# An antibody Fv at the helix and sheet surface of acylphosphatase

The target is an acylphosphatase from Gammaproteobacteria, a small enzyme that hydrolyses acyl phosphates. The site spans one face of a helix and the neighbouring strands and loops.

Target sequence: MRALRFAVFGRVQGVGFRAFTRRVALRHSLVGWARNCSDGSVDILLVGDRETIEKARADILRGPALSRVERSAALPTPTALPTSDFEVG

Starting Fv: VH: EVQLVQSGPEVKKPGASIKVSCRASGYSFRLYSITWVRQAPGQGLEWMGWILPLLGTTNSAQKFQGRVTMTTDTSTSTAYMEVRSLRSDDTAVYYCAREDEYDDEGDLKAYWGQGTLVTVSS VL: DIVMTQSPLSLPVTLGQPASISCRSSRGLLYGSGYTFLNWFQQRPGQSPRRLIHNVSNRASGVPDRFSGSGSRTDFTLKISRVEAEDVGVYYCMQDYEFRSTFGQGTKVEIK

Predicted complex (target, then binder):
Amino acid sequence: MRALRFAVFGRVQGVGFRAFTRRVALRHSLVGWARNCSDGSVDILLVGDRETIEKARADILRGPALSRVERSAALPTPTALPTSDFEVG
Amino acid sequence: EVQLVQSGPEVKKPGASIKVSCRASGYSFRLYSITWVRQAPGQGLEWMGWILPLLGTTNSAQKFQGRVTMTTDTSTSTAYMEVRSLRSDDTAVYYCAREDEYDDEGDLKAYWGQGTLVTVSS
Amino acid sequence: DIVMTQSPLSLPVTLGQPASISCRSSRGLLYGSGYTFLNWFQQRPGQSPRRLIHNVSNRASGVPDRFSGSGSRTDFTLKISRVEAEDVGVYYCMQDYEFRSTFGQGTKVEIK
Repeated sequence: MRALRFAVFGRVQGVGFRAFTRRVALRHSLVGWARNCSDGSVDILLVGDRETIEKARADILRGPALSRVERSAALPTPTALPTSDFEVG
Repeated sequence: EVQLVQSGPEVKKPGASIKVSCRASGYSFRLYSITWVRQAPGQGLEWMGWILPLLGTTNSAQKFQGRVTMTTDTSTSTAYMEVRSLRSDDTAVYYCAREDEYDDEGDLKAYWGQGTLVTVSS
Repeated sequence: DIVMTQSPLSLPVTLGQPASISCRSSRGLLYGSGYTFLNWFQQRPGQSPRRLIHNVSNRASGVPDRFSGSGSRTDFTLKISRVEAEDVGVYYCMQDYEFRSTFGQGTKVEIK
């Protein structure tokens, strides 16, 4: 797998979750995004090596101290994948 | 590749409990949720709940809250679903299913266990 | 919980003819940037259920082109363009938005 996209639901906005996700992604040399959605969820895309994506996902699901991930759900990856940077939006 | 193998059929009396197992292989067990669904004879599919092994977090359908416990054992890559205080209307085939995943070609893959028939009768 | 309502509940169809199943949700299933948490499942006699469609219209791997999904927000449709003998079974719409999932009542497709 070269890309993984998923939504996280729970207490995941307003708690530093996107910034944390970016730090985790950059530590693992992953590109992609972490985007807040109007329903309170965060839409996350990780692009890189499969083993590295799984390590990052484990850290992301645990989240920063003030967060609580209650559910994740798979989302379809985009046809055009980002090649650089990790966007926070 | 990804396989979910469930425990065999069981016959129980009303008031007893049942614990159905779902042994997973072929993927990083702790990173993907396991969903439980049941189907009574001649009836439709009924979502029971899910568990994310990494965090131990669960959610279950309102009608099952208080009677159903979902757990995992990451050392054996096995999910468990227990129904307590069984009634005859709990007779059903119980399925486990893993969270869907996109493969390297962008196709959605779905993974279900074979089902476990639980019969509750006197 | 989000209620999913299917119509019809029984659908006898002539082999080779089209079939159409409707599903309505009690609230919108659209997520953020255009993903909709609406799925269709098929259960053949004596078999485990399988996902046919996700995100309203996206076929799962190995699902034939004769299956198509459409709809938006709360009103959804599954179509089989030319029913084959192997399509006999029960079809369920299902939502998996947010924290809890629910299935429709099921539509039994059979050859008349």

Binder residues are labelled VH or VL and numbered sequentially along each chain; unlabelled residues belong to the target. All structures and binding effects are a prediction model's estimates, presumably reasonable but never measured. Each trial modifies the working design, the best one so far.

## The helix face and the adjoining sheet

Trial 1 combines VH L31→I, VH L54→W, VL Y31→E and VL S33→Y. The leucines lie along the helix from E54 to R62. VL Y31 hydrogen-bonds to S41 amid A7, C37, D39 and L75, while VL S33 has no stable partner. The set is predicted to match the working design and is not kept. VL E31 disengages, but VL Y33 takes over A7, C37 and L75, so one tyrosine may compensate for the other. VH I31 stays on the helix, and VH W54 reaches V69 and S72.

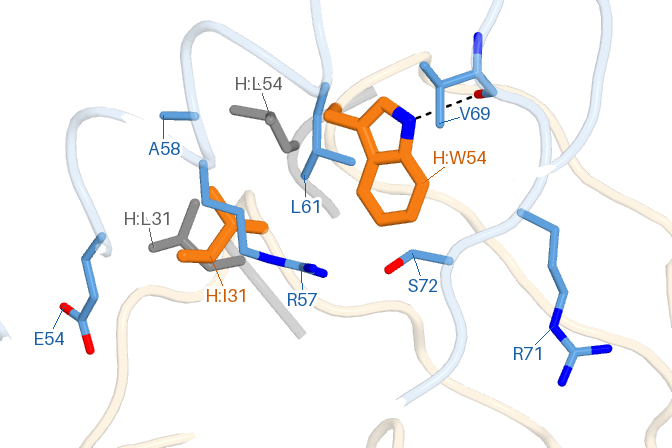
VH L31→I and VH L54→W near E54, R57, A58, L61, V69 and S72, with old side chains gray, new ones orange and target residues blue. Only one of the repeated predictions is pictured each time, with dashes for its possible hydrogen bonds; the text counts only contacts that most of the models share.

Trial 2 makes VH S28→T, where the serine hydrogen-bonds to E54. The predicted outcome is a gain, and the replacement is carried forward. Threonine makes the same bond, so the contacts do not explain the improvement; its branched side chain may steady the loop.

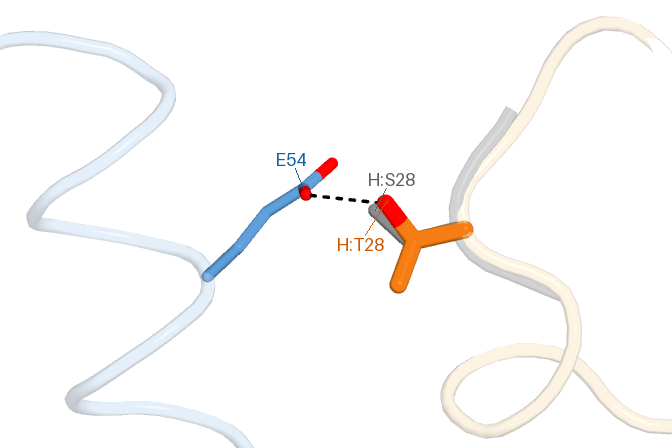
VH S28→T beside E54.

Trial 3 applies VH L31→R and VH L54→T on the helix, with VH Y102→F and VL Y35→F at two rings resting on L75 and P76. Binding holds steady, per the model, and the working design stands. VH R31 forms salt bridges with E51 and E54, perhaps offset by the loss of the VH T28 bond to E54 and the scant contact of VH T54. Both phenylalanines preserve the packing, suggesting dispensable hydroxyls.

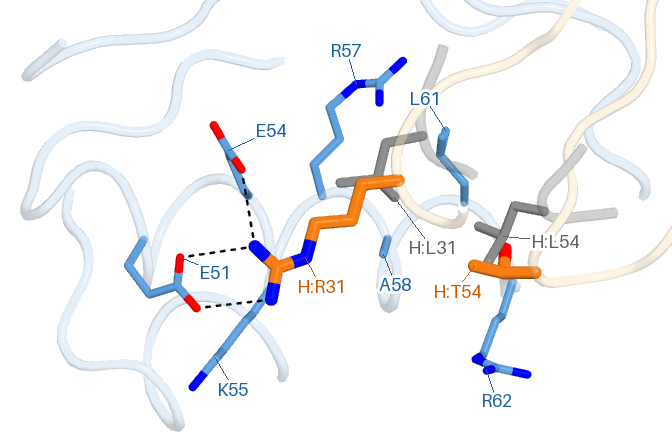
VH L31→R and VH L54→T with E51, E54, K55, A58 and R62.

Trial 4 pairs VH L31→M, against E54 and A58, with VH T57→Y, which starts at the fringe of V69 and E70. The pair amounts to a large downgrade in predicted binding. VH M31 lies against R57 and A58, VH Y57 meets R68 and V69, and R50 exchanges VH E101 for VH D104. The ring may be too bulky beside the strand, but neither replacement is tested alone.

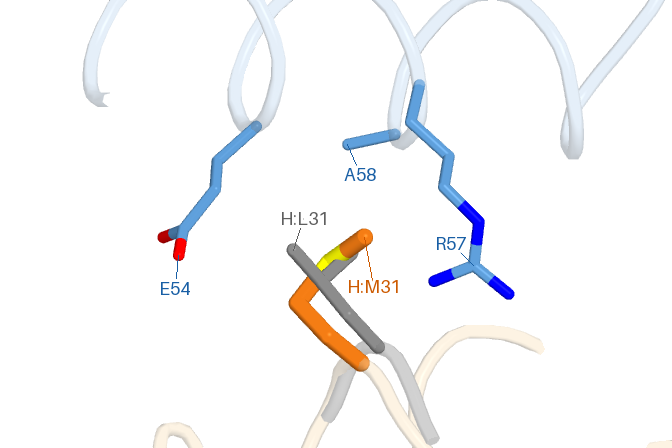
VH L31→M with E54, R57 and A58.

Trial 5 introduces VH L52→D at a leucine that only grazes L61. The complex is expected to form far less readily. The model cannot place this variant reliably, so its contacts are unknown. Burying a charge near the nonpolar L61 is one plausible cost.

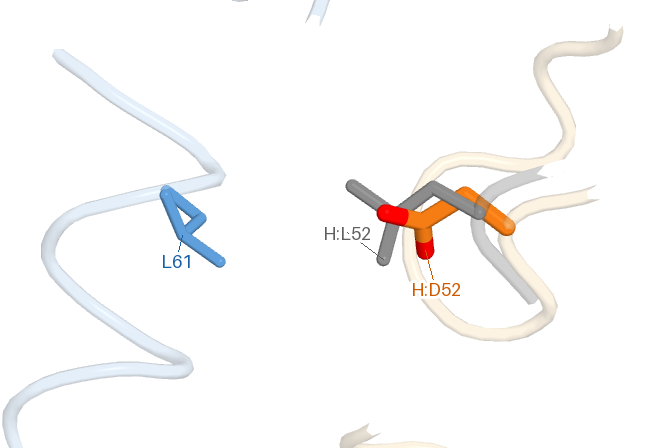
VH L52→D beside L61.

## The sheet around D39 and R71

Trial 6 makes VL Y31→R, removing the ring that bonds to S41 and covers A7, C37, D39, D43 and L75. In the prediction it underperforms the working design by a wide margin. Arginine gains a salt bridge to D39 but sits near the positive R71, and VL Y97 loses its hold on F9 and D39. Repulsion and the disturbed neighbour probably outweigh the bridge.

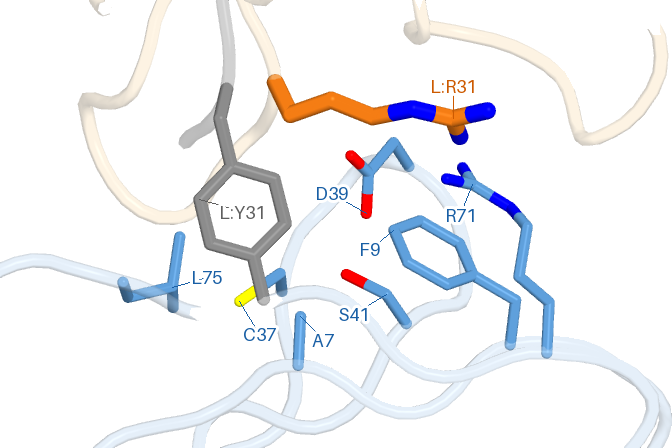
VL Y31→R with A7, F9, C37, D39, S41, R71 and L75.

Trial 7 joins VH Y32→L to VL E98→G. The tyrosine hydrogen-bonds to R50; the glutamate touches F9, lies near D39 and bonds to R71 through its backbone. The computed outcome is a gain, and both replacements are kept. VL G98 retains the backbone bond, and R71 gains bonds to VL F99 and VL S101 while losing one to VL D96. VH L32 makes little contact, and VH E101 switches from R50 to R57. Relief of repulsion with D39 may help, although the credit cannot be divided.

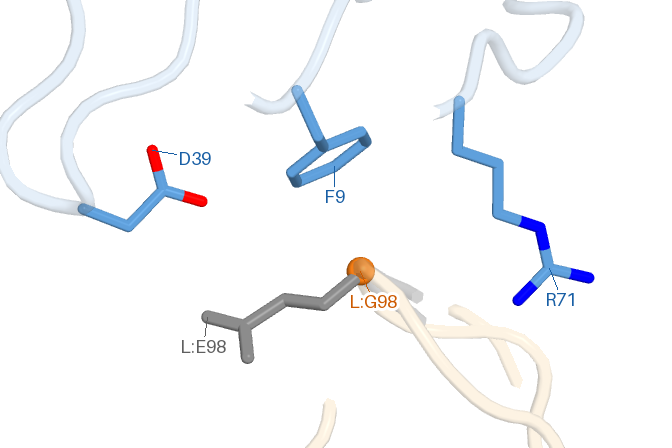
VL E98→G with F9, D39 and R71.

## The heavy-chain loops along the helix and strand edge

Trial 8 tries VH L54→I, against A58, L61 and R62, with VL G34→D, at a position lacking a regular partner. Modelled binding holds steady, so the pair is not adopted. Isoleucine covers the same patch, and VL D34 forms a salt bridge with R5. Loss of the VL F99 and VL S101 bonds to R71 may cancel that addition.

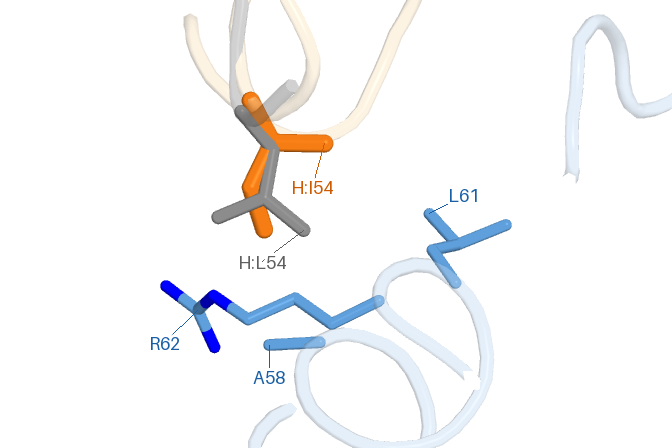
VH L54→I with A58, L61 and R62.

Trial 9 combines VH L31→I, VH E101→R, VH Y102→N and VH L108→Q. The old residues respectively touch E54 and A58, pair with R57, cover A74 to P76, and skim A74. The set is a large predicted downgrade. VH R101 pairs with E54 but approaches R50, VH I31 keeps only a backbone bond to R57, and VH N102 and VH Q108 contribute little or no contact. Lost packing and charge repulsion are both plausible causes.

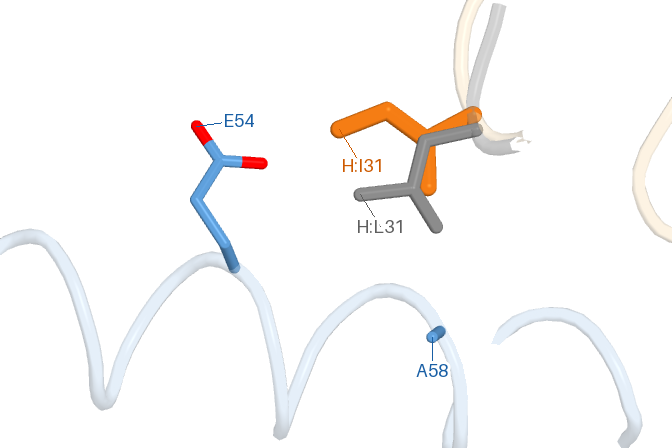
VH L31→I with E54 and A58.

Trial 10 makes VH L54→E, on A58, L61 and R62, and VL G98→I, whose backbone bonds to R71. The complex is expected to form much less readily. VH E54 trades nonpolar packing for a salt bridge to R62. VL I98 reaches F9, while R71 exchanges VL F99 and VL S101 for VL D96. Either charge on a nonpolar patch or bulk in the light-chain loop could be responsible.

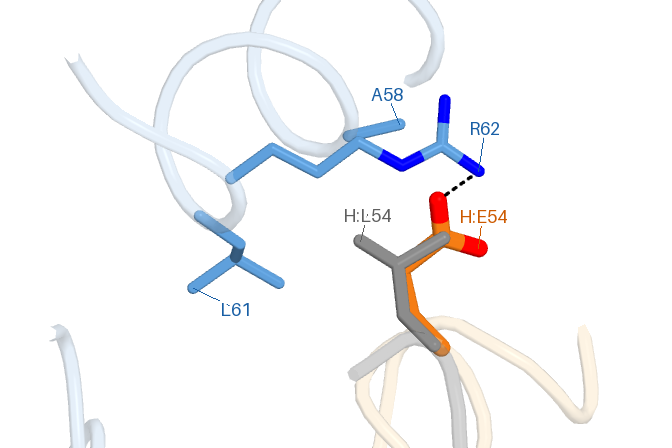
VH L54→E with A58, L61 and R62.

Trial 11 repeats VH L54→I and VL G34→D, adding VH L55→V and VH T57→S. VH L55 rests on L61 and R62, and VH T57 brushes R68 to E70. The set is predicted to outperform the working design, and all four replacements are carried forward. VH S57 bonds to the V69 backbone and VH N59 to the E70 backbone, the R5 salt bridge reappears, and VH V55 makes only light contact. Comparison with trial 8 suggests that the two smaller side chains help, perhaps by letting the loop settle against the strand.

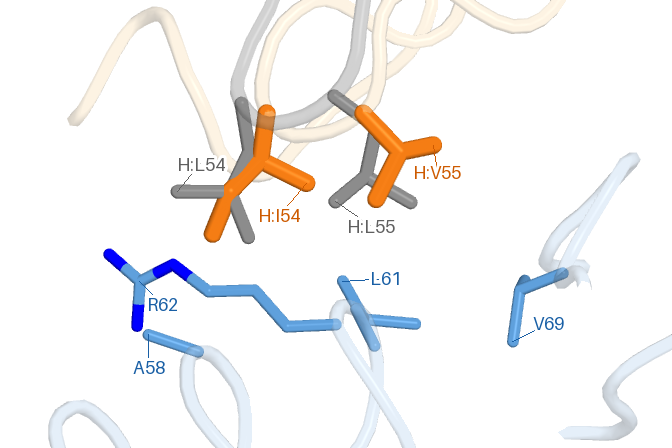
VH L54→I and VH L55→V with A58, L61, R62 and V69.

## R57 and the surface around L75

Trial 12 makes VH E101→Q at a salt bridge with R57. The predicted outcome is a wash, and glutamate stays. Glutamine hydrogen-bonds to R57 while VH E99 takes up the salt bridge, which probably compensates.

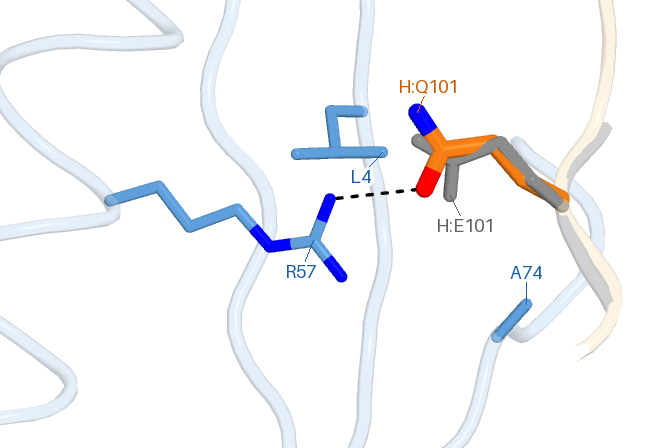
VH E101→Q with L4, R57 and A74.

Trial 13 pairs VH Y102→K, on A74 to P76, with VL Y97→F, where the tyrosine touches F9 and bonds to D39. Binding drops sharply, per the model. Lysine gives up the packing and makes only a backbone bond to R2, the VH D104 bridge to R2 disappears, and phenylalanine lacks the hydroxyl for D39. Either replacement could account for the drop.

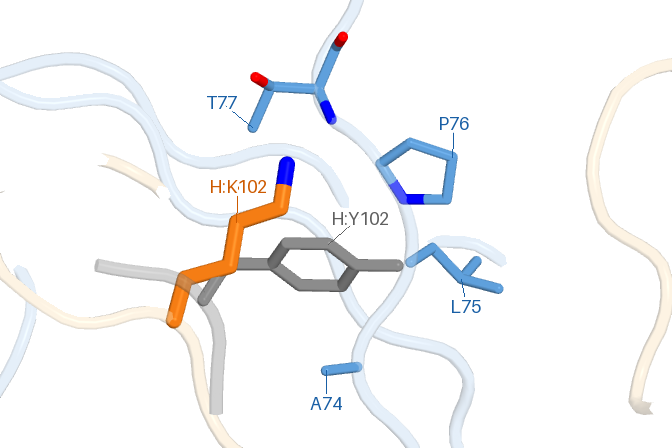
VH Y102→K with A74, L75, P76 and T77.

Trial 14 introduces VL Y31→M at the ring that spreads across the sheet and bonds to S41. The replacement is neutral for predicted binding and is not kept. Methionine retains only A7 and L75, suggesting that nonpolar cover there matters more than the hydrogen bond.

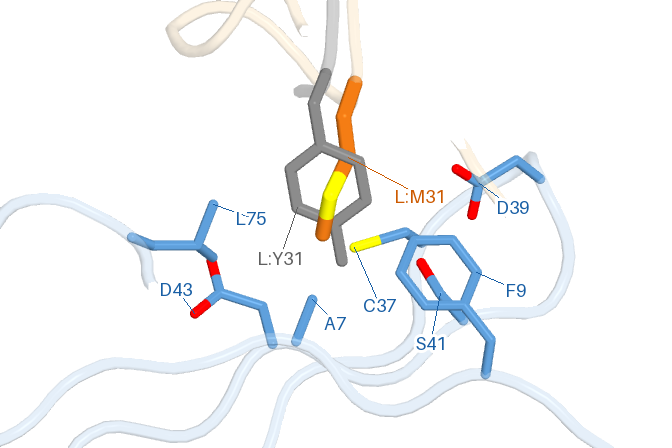
VL Y31→M with A7, F9, C37, D39, S41 and L75.

Trial 15 combines VH V55→W, loosely adjoining L61, R62 and V69, with VH Y102→F, on A74 to P76. The complex is expected to form less readily. Tryptophan presses against L61 and R62, phenylalanine preserves the ring contacts, and VH T28 loses E54. Since the phenylalanine appears tolerated in trial 3, tryptophan's bulk is the likelier cause.

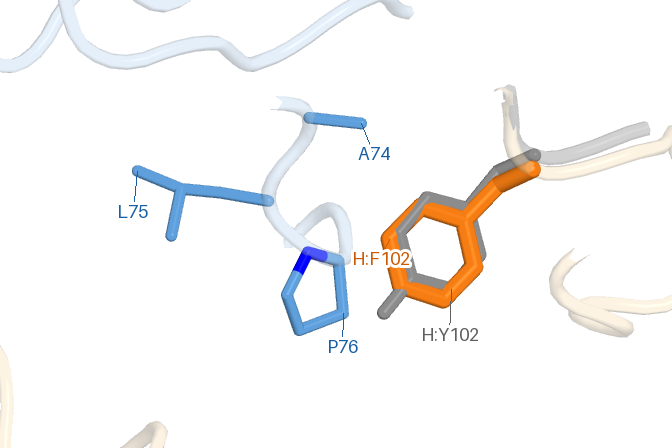
VH Y102→F with A74, L75 and P76.

## The whole interface

The best design comes from trial 11 and is predicted to bind far better than the start, with a confidently modelled interface. It carries S28→T, Y32→L, L54→I, L55→V and T57→S in VH, and G34→D and E98→G in VL.

Final Fv: VH: EVQLVQSGPEVKKPGASIKVSCRASGYTFRLLSITWVRQAPGQGLEWMGWILPIVGSTNSAQKFQGRVTMTTDTSTSTAYMEVRSLRSDDTAVYYCAREDEYDDEGDLKAYWGQGTLVTVSS VL: DIVMTQSPLSLPVTLGQPASISCRSSRGLLYGSDYTFLNWFQQRPGQSPRRLIHNVSNRASGVPDRFSGSGSRTDFTLKISRVEAEDVGVYYCMQDYGFRSTFGQGTKVEIK

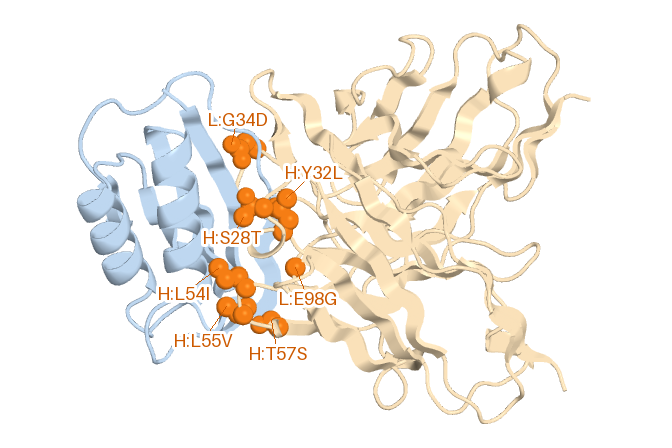
The final complex, with the target pale blue, the binder pale orange and side chains that differ from the start as orange spheres.

Along the helix, the predictions favor threonine at VH 28 facing E54, and nonpolar packing from VH 31 and VH 54, though both tolerate some variety. Small residues at VH 55 and VH 57 suit the strand edge, and an acid or amide at VH 101 serves R57. On the sheet, they favor an aromatic ring at VH 102, nonpolar cover of A7 and L75 from VL 31 or a neighbour, tyrosine at VL 97 for D39, and glycine at VL 98 beside R71.

They clearly disfavor aspartate at VH 52 and arginine at VL 31. Combined replacements also caution against bulk at VH 55, VH 57 and VL 98, an acid at VH 54, a base at VH 101, and loss of the VH 102 ring. A new salt bridge is not enough to improve predicted binding when it comes at the expense of packing.